User: How does an antibody grip a site where charged side chains lie beside greasy ones, across helices and loops? The target is an Nlp family transcriptional regulator from Rhodospirillales.

Target sequence: MALANQHPEDVKAAVRKTGITLTALGIRAGIPGATVRKCLYTPCPKGNRVVADYLGLDLFALWPEWYDRDGNRLSSRSRKTSAARSAGHRQKAAAA

Starting antibody Fv: VH: EVQLVESGGGLVQPGKSLKLSCEASGFTFSNNAMHWVRQAPGRGLESVAYINYDGSNTKYADAVKGRFTVSRDNAKNLLFLQMNILKSEDTAMYYCARHSAGLAYWGQGTMVTVSS VL: DIQMTQSPSSLPASLGDRVTINCQASQDVLGMLNWYQQKPGKAPKLLIYYANNLNDGVPSRFSGSGSGRDSSFTISSLESEDIGSYYCQQSNGLLYTFGPGTKLEIK

A model of the two together, with the target as the first chain:
């Protein structure tokens, strides 16, 4: 069974339904709004944690292609239940 | 291995205070949100509190809002639950649990008995 | 707050039976519903996460399904070690909530 990342528009909508913008969320967390937006498309642990925490969801719930069940960044060699169908951004996290 | 060990439970009188601790090991505590969950004797599970990875966001069950405070010390791998103005209905086994896809990691609990 | 209901509250069953426990949330939980087993005197054990995923080490006779507000948990063939209480729990809200539980007993 393959798990896929939430679509960026679904994540944006989830945040907006709580009454704030992604920019406001960035200000609250002390990170640029651009970082909050970009983290929906590519792994960015700081932005990803801010969004997940705000929504009350773990990183795996939102981005199972990028994080394991414990919230650790996946490497290209340590993918677990993530299918090979996901976009290949894992090289950016190889140093982690 | 992930380990969570609660402590600080005991017998207290109504209206008094008690502070619970949970010591975490085997994972990077500061990367993980945490939960307190309780269970009254013979009853079901009830979530008490949530705290995010750095303590900047907390949530509470309605039954404990204004009386309980969850906090954490990431340098010491400790999670806390300060319980004020205790009531008999707060009598329960209190568990800490690590936030993950489903709550997969639980301590063994510490018992709190509130009785006159 | 998301309220959870669970049925039945008590379930006597015979070894080898197929048993099903149902759970309903007060609003859509987007498949973020989990199932736990609890033995007396022990912490709960996660069996199923996100509606239909088996946690590591959980036997294949356990399964889950669900969509929207509704979820079910099934044991395909009851074994004696399955006695205990079962809880559903939603993880789509800001504060997680549990169902009231189902006590599974061998009759």
């Amino acid at each position: 069974m393959a798990l896929a990342n939430q679509h960026p528009e679904d994540v944006k909508a989830a945040v907006r339904k709580t009454g704030i913008t992604l920019t406001a969320l960035g200000i609250r967390a002390g990170i640029p709004g651009a970082t909050v937006r970009k983290c929906l498309y590519t792994p960015c642990p700081k932005g990803n944690r801010v969004v997940a925490d705000y929504l009350g969801l773990d990183l795996f719930a939102l981005w199972p292609e990028w994080y394991d069940r414990d919230g650790n960044r996946l490497s290209s060699r340590s993918r677990k239940t993530s299918a090979a169908r996901s976009a290949g951004h894992r090289q950016k996290a190889a140093a982690a | 291995e992930v380990q969570l060990v609660e402590s600080g439970g005991g017998l207290v009188q109504p209206g008094k205070s008690l502070k619970l601790s949970c010591e975490a090991s085997g994972f990077t505590f500061s990367n993980n949100a945490m939960h307190w969950v309780r269970q009254a004797p013979g009853r079901g599970l009830e979530s008490v509190a949530y705290i995010n990875y750095d303590g900047s966001n907390t949530k509470y069950a309605d039954a404990v809002k204004g009386r309980f405070t969850v906090s954490r010390d990431n340098a010491k791998n400790l999670l806390f639950l300060q319980m004020n103005i205790l009531k008999s209905e707060d009598t329960a086994m209190y568990y800490c649990a690590r936030h993950s896809a489903g709550l997969a990691y639980w301590g063994q609990g510490t018992m709190v008995t509130v009785s006159s | 707050d998301i309220q959870m209901t669970q049925s039945p509250s008590s379930l006597p069953a015979s070894l080898g039976d197929r048993v099903t426990i149902n759970c309903q949330a007060s609003q859509d939980v987007l498949g973020m519903l989990n199932w736990y087993q609890q033995k007396p005197g022990k912490a709960p054990k996660l069996l199923i996460y996100y509606a239909n995923n088996l946690n590591d080490g959980v036997p294949s006779r356990f399964s889950g399904s669900g969509s929207g507000r509704d979820s079910s948990f099934t044991i395909s063939s009851l074994e004696s070690e399955d006695i205990g209480s079962y809880y559903c729990q939603q993880s789509n809200g800001l504060l997680y909530t549990f169902g009231p539980g189902t006590k599974l007993e061998i009759k």

Model: It has to cover the nonpolar patches while giving buried charges partners to replace water. All structures and binding outcomes here are model predictions, not measurements. Numbering is sequential along each chain, and antibody residues are marked VH or VL.

Initially, VH faces target R49, D53, D58, F60 and D70, while VL meets G56, L57, D58, A61 and R69.

User: VH N32, in CDR-H1, only grazes target D70. What does N32L do?

Model: Computed binding goes up, making this the best design so far. The pose shifts and leucine packs against D70. Its nonpolar surface may fit better there, though the shift could also contribute.

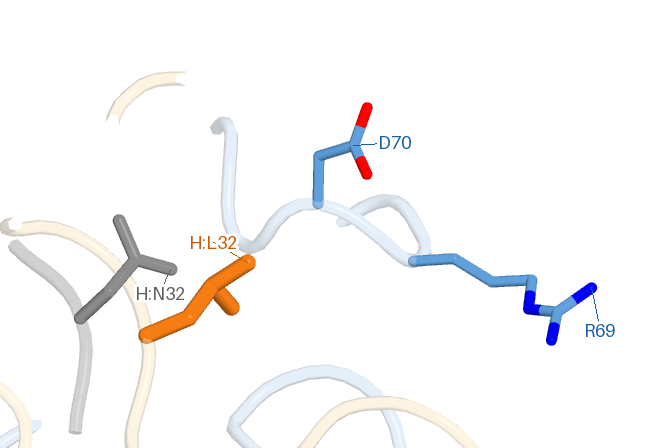
VH N32L near target R69 and D70, with the old side chain gray, the new one orange and target residues blue. Only one of the repeated predictions is pictured each time, with dashes for its possible hydrogen bonds; a bond that most other predictions lack is treated as absent in the text.

User: VL Y50 hydrogen-bonds to target D58 and rests on F60 and A61, while VL S91 brushes L57. What about Y50I with S91L?

Model: The pair is predicted to be harmless but no better, and is not kept. The pose moves: VL I50 retains only A61, VL L91 still brushes L57, and some contacts with target R69 disappear. A new hydrogen bond from VH N31 to the target D70 backbone may compensate.

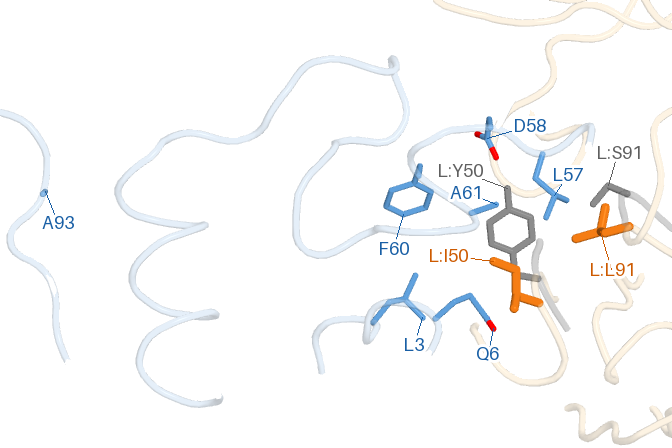
VL Y50I and S91L with target L57, D58, F60 and A61.

User: VH N31 now hydrogen-bonds to target N72. Suppose VH N31E is combined with VL S91A, at the position beside L57?

Model: Computed binding goes down, so both are dropped. No reliable pose emerges. Glutamate might be repelled by target D70, but the alanine's share is unknown.

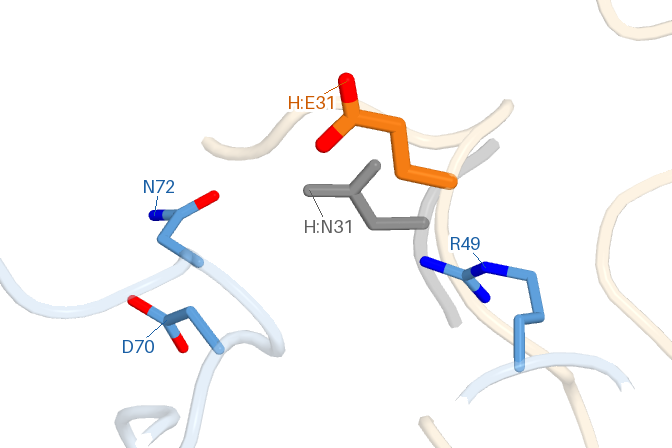
VH N31E overlaid on the earlier pose, with target R49, D70 and N72.

User: VL G93, in CDR-L3, lightly touches target G56. How does G93D fare?

Model: It is predicted to be very harmful and is discarded. The complex has no dependable pose. The loop may need glycine's flexibility, or lack room for a side chain.

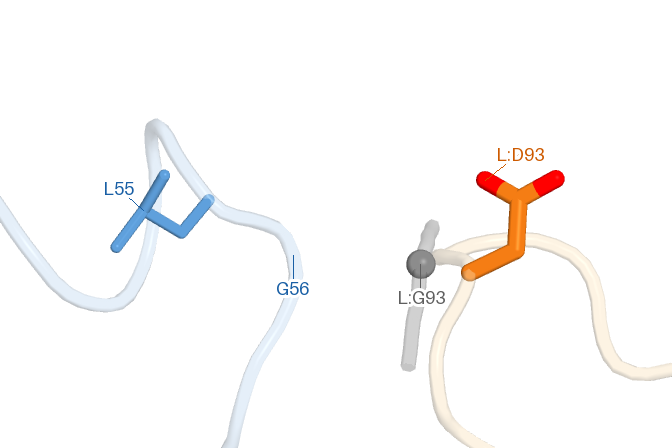
VL G93D beside target L55 and G56.

User: VH S100 hydrogen-bonds to the target R69 backbone, and VL Y50 meets D58, F60 and A61. What if both become phenylalanine?

Model: With VH S100F and VL Y50F, computed binding goes down sharply, and neither stays. The placement becomes uncertain. Both mutations remove a hydroxyl, and a ring may crowd the serine's space, but their effects cannot be separated.

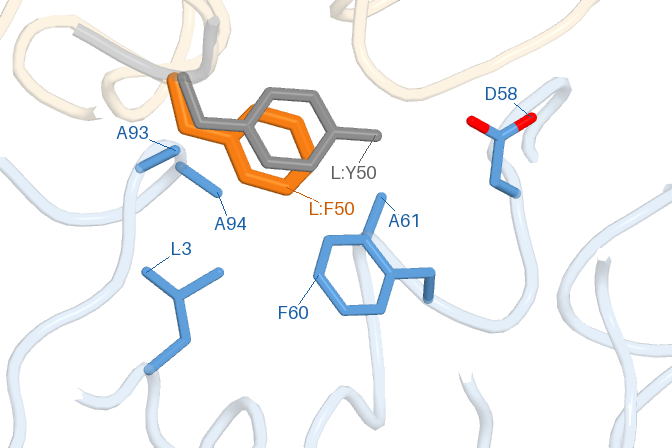
VL Y50F overlaid on the earlier pose, with target L3, D58, F60 and A61.

User: VL G31 makes a faint contact with A93 in the target's tail. And G31D?

Model: Computed binding goes down steeply, so glycine remains. There is no trustworthy pose, and such a slight original contact does not explain the loss.

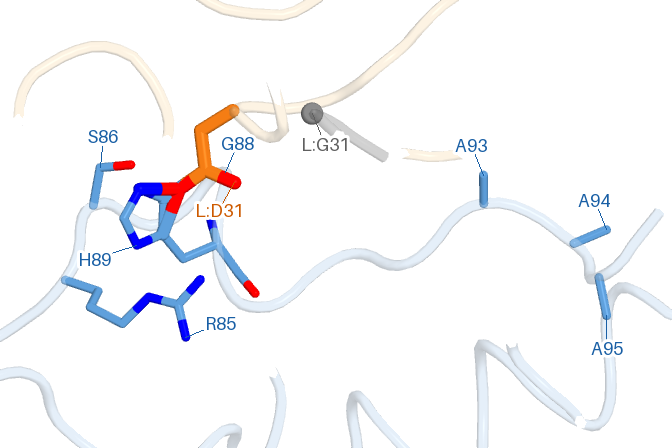
VL G31D with target tail residues including R85, H89 and A93.

User: VL N92 just reaches target L57. What happens with N92I?

Model: This candidate is predicted to be strongly harmful and is set aside. No clear pose results. Although isoleucine seems a natural partner for leucine, its branched side chain may distort CDR-L3.

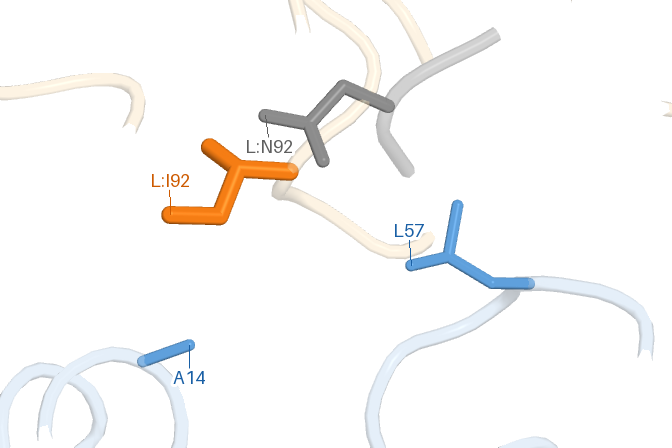
VL N92I near target A14 and L57.

User: VH T28 has no consistent target contact, and VL L94 lies against target G56. What comes of VH T28K with VL L94N?

Model: The pair is predicted to be helpful and joins the best design so far. VH K28 still has no steady partner, VL N94 lightly touches target D53 and G56, and VH N31 gains a hydrogen bond to the D70 backbone. Asparagine may suit the exposed backbone near G56, but neither mutation can be credited alone.

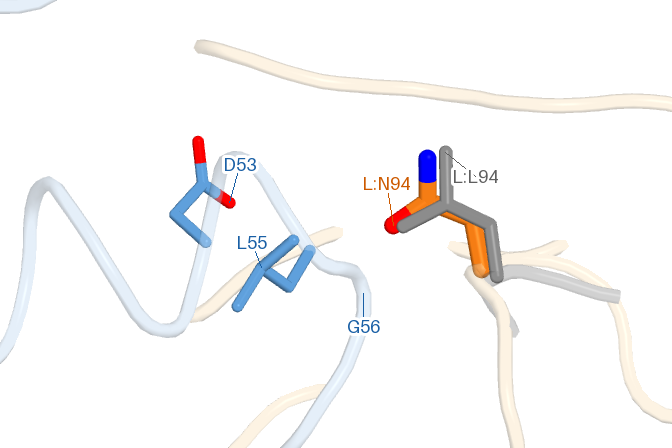
VL L94N beside target D53, L55 and G56.

User: VH H99, in CDR-H3, packs against target D58 and hydrogen-bonds to its backbone. What does H99N change?

Model: Computed binding goes up, and the mutation is carried forward. Asparagine hydrogen-bonds to the D58 side chain instead. A compact amide donor plausibly suits that carboxylate better than the ring does.

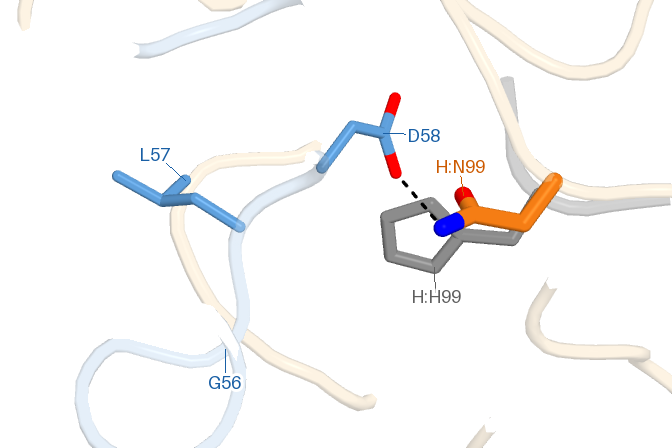
VH H99N with target G56, L57 and D58.

User: VL N53 skims target M1 and L3. How about N53F?

Model: Computed binding is essentially unchanged, so asparagine stays. The ring packs against target M1, A2 and L3, but covering a probably mobile chain end may be worth little.

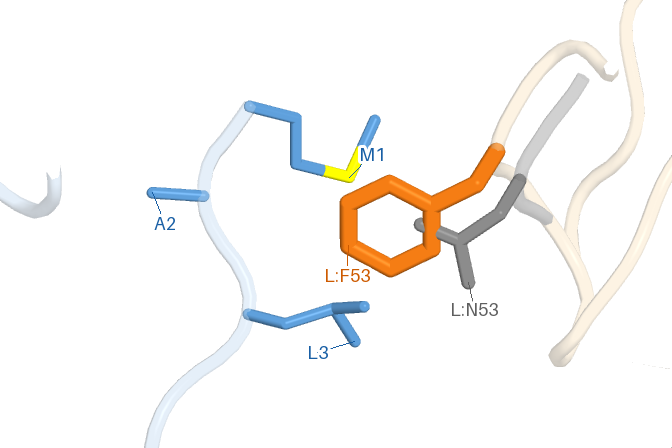
VL N53F with target M1, A2 and L3.

User: VH R98 forms a salt bridge with target D70 and hydrogen-bonds to the R69 backbone. VL G93 grazes target L55, G56 and L57. What follows from VH R98E plus VL G93R?

Model: Together they are predicted to be severely harmful, and are rejected. No convincing pose remains. Glutamate would turn attraction to D70 into repulsion, yet replacing VL G93 was already costly alone, so either could be responsible.

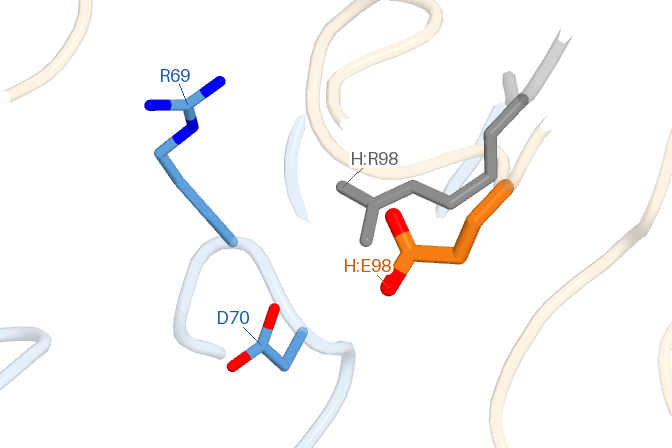
VH R98E near target R69 and D70.

User: Framework residue VL Y49 leans on target R69, and VL Y96 has slight contact with D58. What about Y49H with Y96E?

Model: Computed binding goes down a long way, and both tyrosines stay. The pose is unresolved. Placing glutamate near target D58 is a plausible cause, though the histidine may contribute.

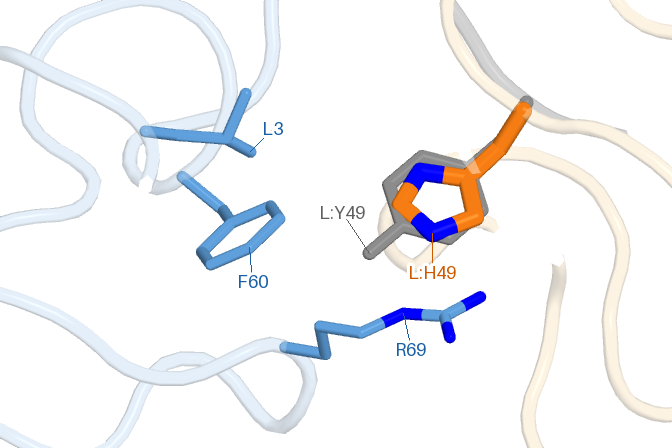
VL Y49H overlaid on the earlier pose, with target L3, F60 and R69.

User: VH S100 packs against target R69 and bonds to its backbone, while VL N52 has no regular partner. And VH S100K with VL N52W?

Model: The prediction is that they are very harmful, so neither is retained. The antibody finds no settled position. Lysine may be too long for the serine's space, but the tryptophan is not tested separately.

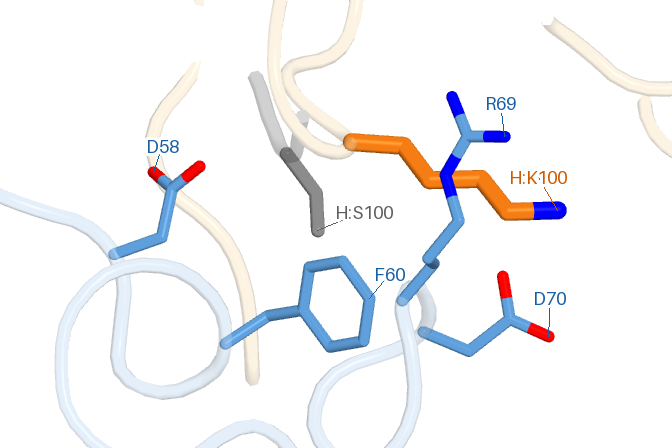
VH S100K overlaid on the earlier pose, with target D58, F60, R69 and D70.

User: VH Y50 now only brushes target D53, and VL Y49 rests on R69. How do VH Y50W and VL Y49L fare?

Model: Computed binding goes up, and both enter the best design so far. VH W50 still brushes D53, and VL L49 lightly touches F60 and R69. Elsewhere, VL L30 gains packing on target D10 and A14, and VL M32 on Q6. Hydrogen bonds from the VH A101 backbone to R69 and from VL Y50 to D58 are lost. The benefit may come indirectly from reseating CDR-L1, with neither mutation isolated.

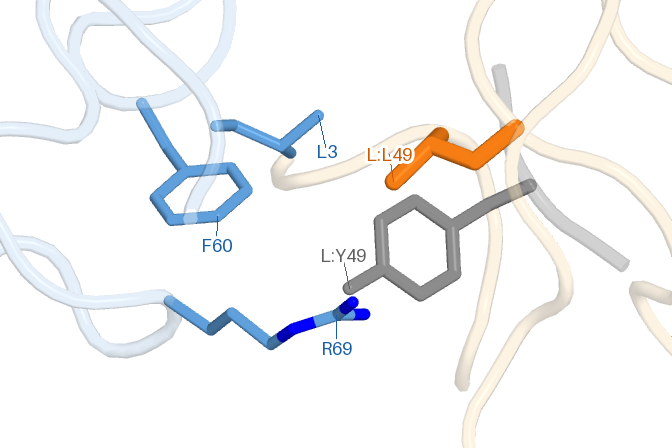
VL Y49L with target L3, F60 and R69.

User: VH N31 hydrogen-bonds to target R49, N72 and the D70 and G71 backbone. VH S100 bonds to target D58 and the R69 backbone. What do N31R and S100D do?

Model: Computed binding goes down heavily, and the pair is dropped. The antibody adopts a different pose, with VH R31 at target K17 and T18, and the VH D100 backbone bonded to R28. Arginine may not fit the original network, and aspartate could repel target D58.

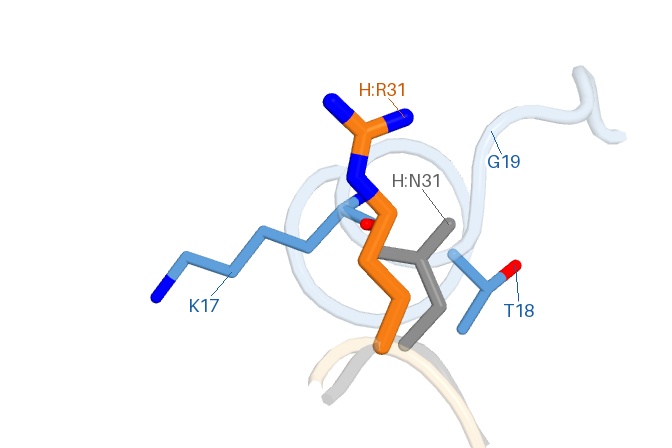
VH N31R with target K17, T18 and G19, the earlier antibody overlaid on the new pose.

User: VH N31 has those same partners, and VH L32 packs against target D70. What about N31S with L32I?

Model: Though chemically modest, they are predicted to be highly harmful and are not adopted. No pose is credible. Serine may fall short of asparagine's partners, or isoleucine's branching may disturb the packing.

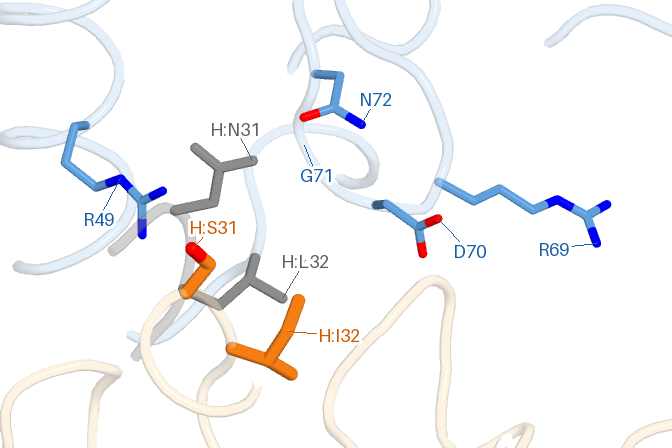
VH N31S and L32I with target R49, D70, G71 and N72.

User: VL Y50 now sits against target L3, F60 and A61. What is the effect of Y50N?

Model: Computed binding goes down drastically, so tyrosine stays. No firm pose is found. A small polar amide probably covers this greasy patch poorly, which fits the earlier tolerance of isoleucine alongside VL S91L.

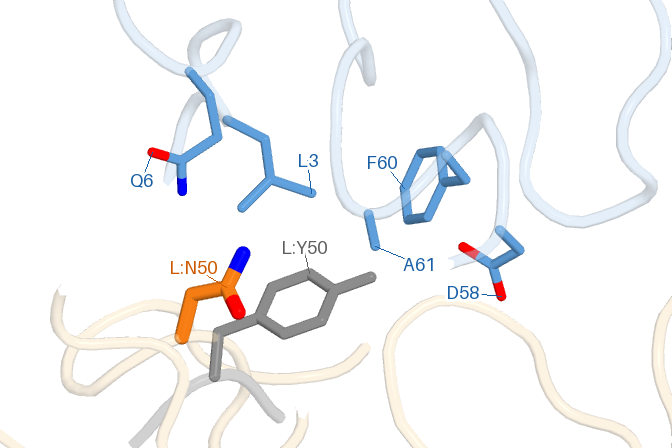
VL Y50N with target L3, D58, F60 and A61.

User: Which design comes out best overall?

Model: It carries VH T28K, N32L, Y50W and H99N, plus VL Y49L and L94N. Its predicted binding is far better than the starting design's, with a confidently modelled interface.

Final sequences: VH: EVQLVESGGGLVQPGKSLKLSCEASGFKFSNLAMHWVRQAPGRGLESVAWINYDGSNTKYADAVKGRFTVSRDNAKNLLFLQMNILKSEDTAMYYCARNSAGLAYWGQGTMVTVSS VL: DIQMTQSPSSLPASLGDRVTINCQASQDVLGMLNWYQQKPGKAPKLLILYANNLNDGVPSRFSGSGSGRDSSFTISSLESEDIGSYYCQQSNGNLYTFGPGTKLEIK

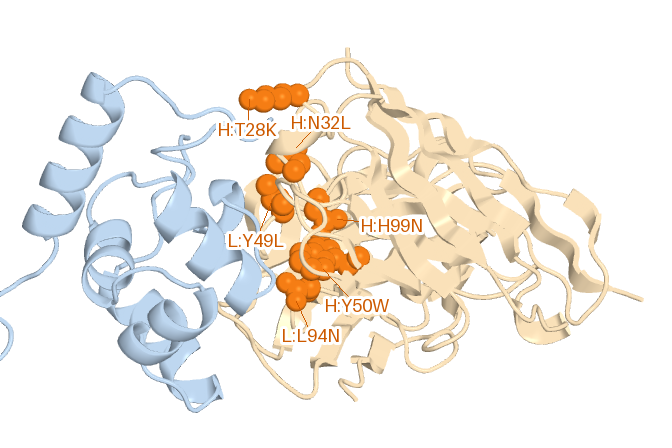
The final complex, with the target pale blue, the antibody pale orange and the changed side chains as orange spheres.

User: What does this target want from a binder?

Model: The predictions favor hydrogen-bonding partners around target D58 and the loop from R69 to N72: asparagine at VH 31 and 99, and a small serine at VH 100, beside the backbone bond from VH A101 to D58. Target D70 takes a salt bridge from VH R98 and packing from VH L32. VH N52 and Y53 meet target D53 and R49, while VL S91 and N94 bond to the backbone at G56 and D53.

The nonpolar surface around target L3, L57, F60 and A61 is best matched by hydrophobic bulk, supplied by VL Y50 and M32, with VL L30 reaching A14.

The predictions argue against aspartate at VL G31 or G93, isoleucine at VL N92, and a small polar residue at VL 50. Less certainly, since the evidence comes from paired mutations, they disfavor replacing VH N31 or S100 and adding acids near target D58 or D70. Extra packing on the target's N-terminus brings no predicted gain.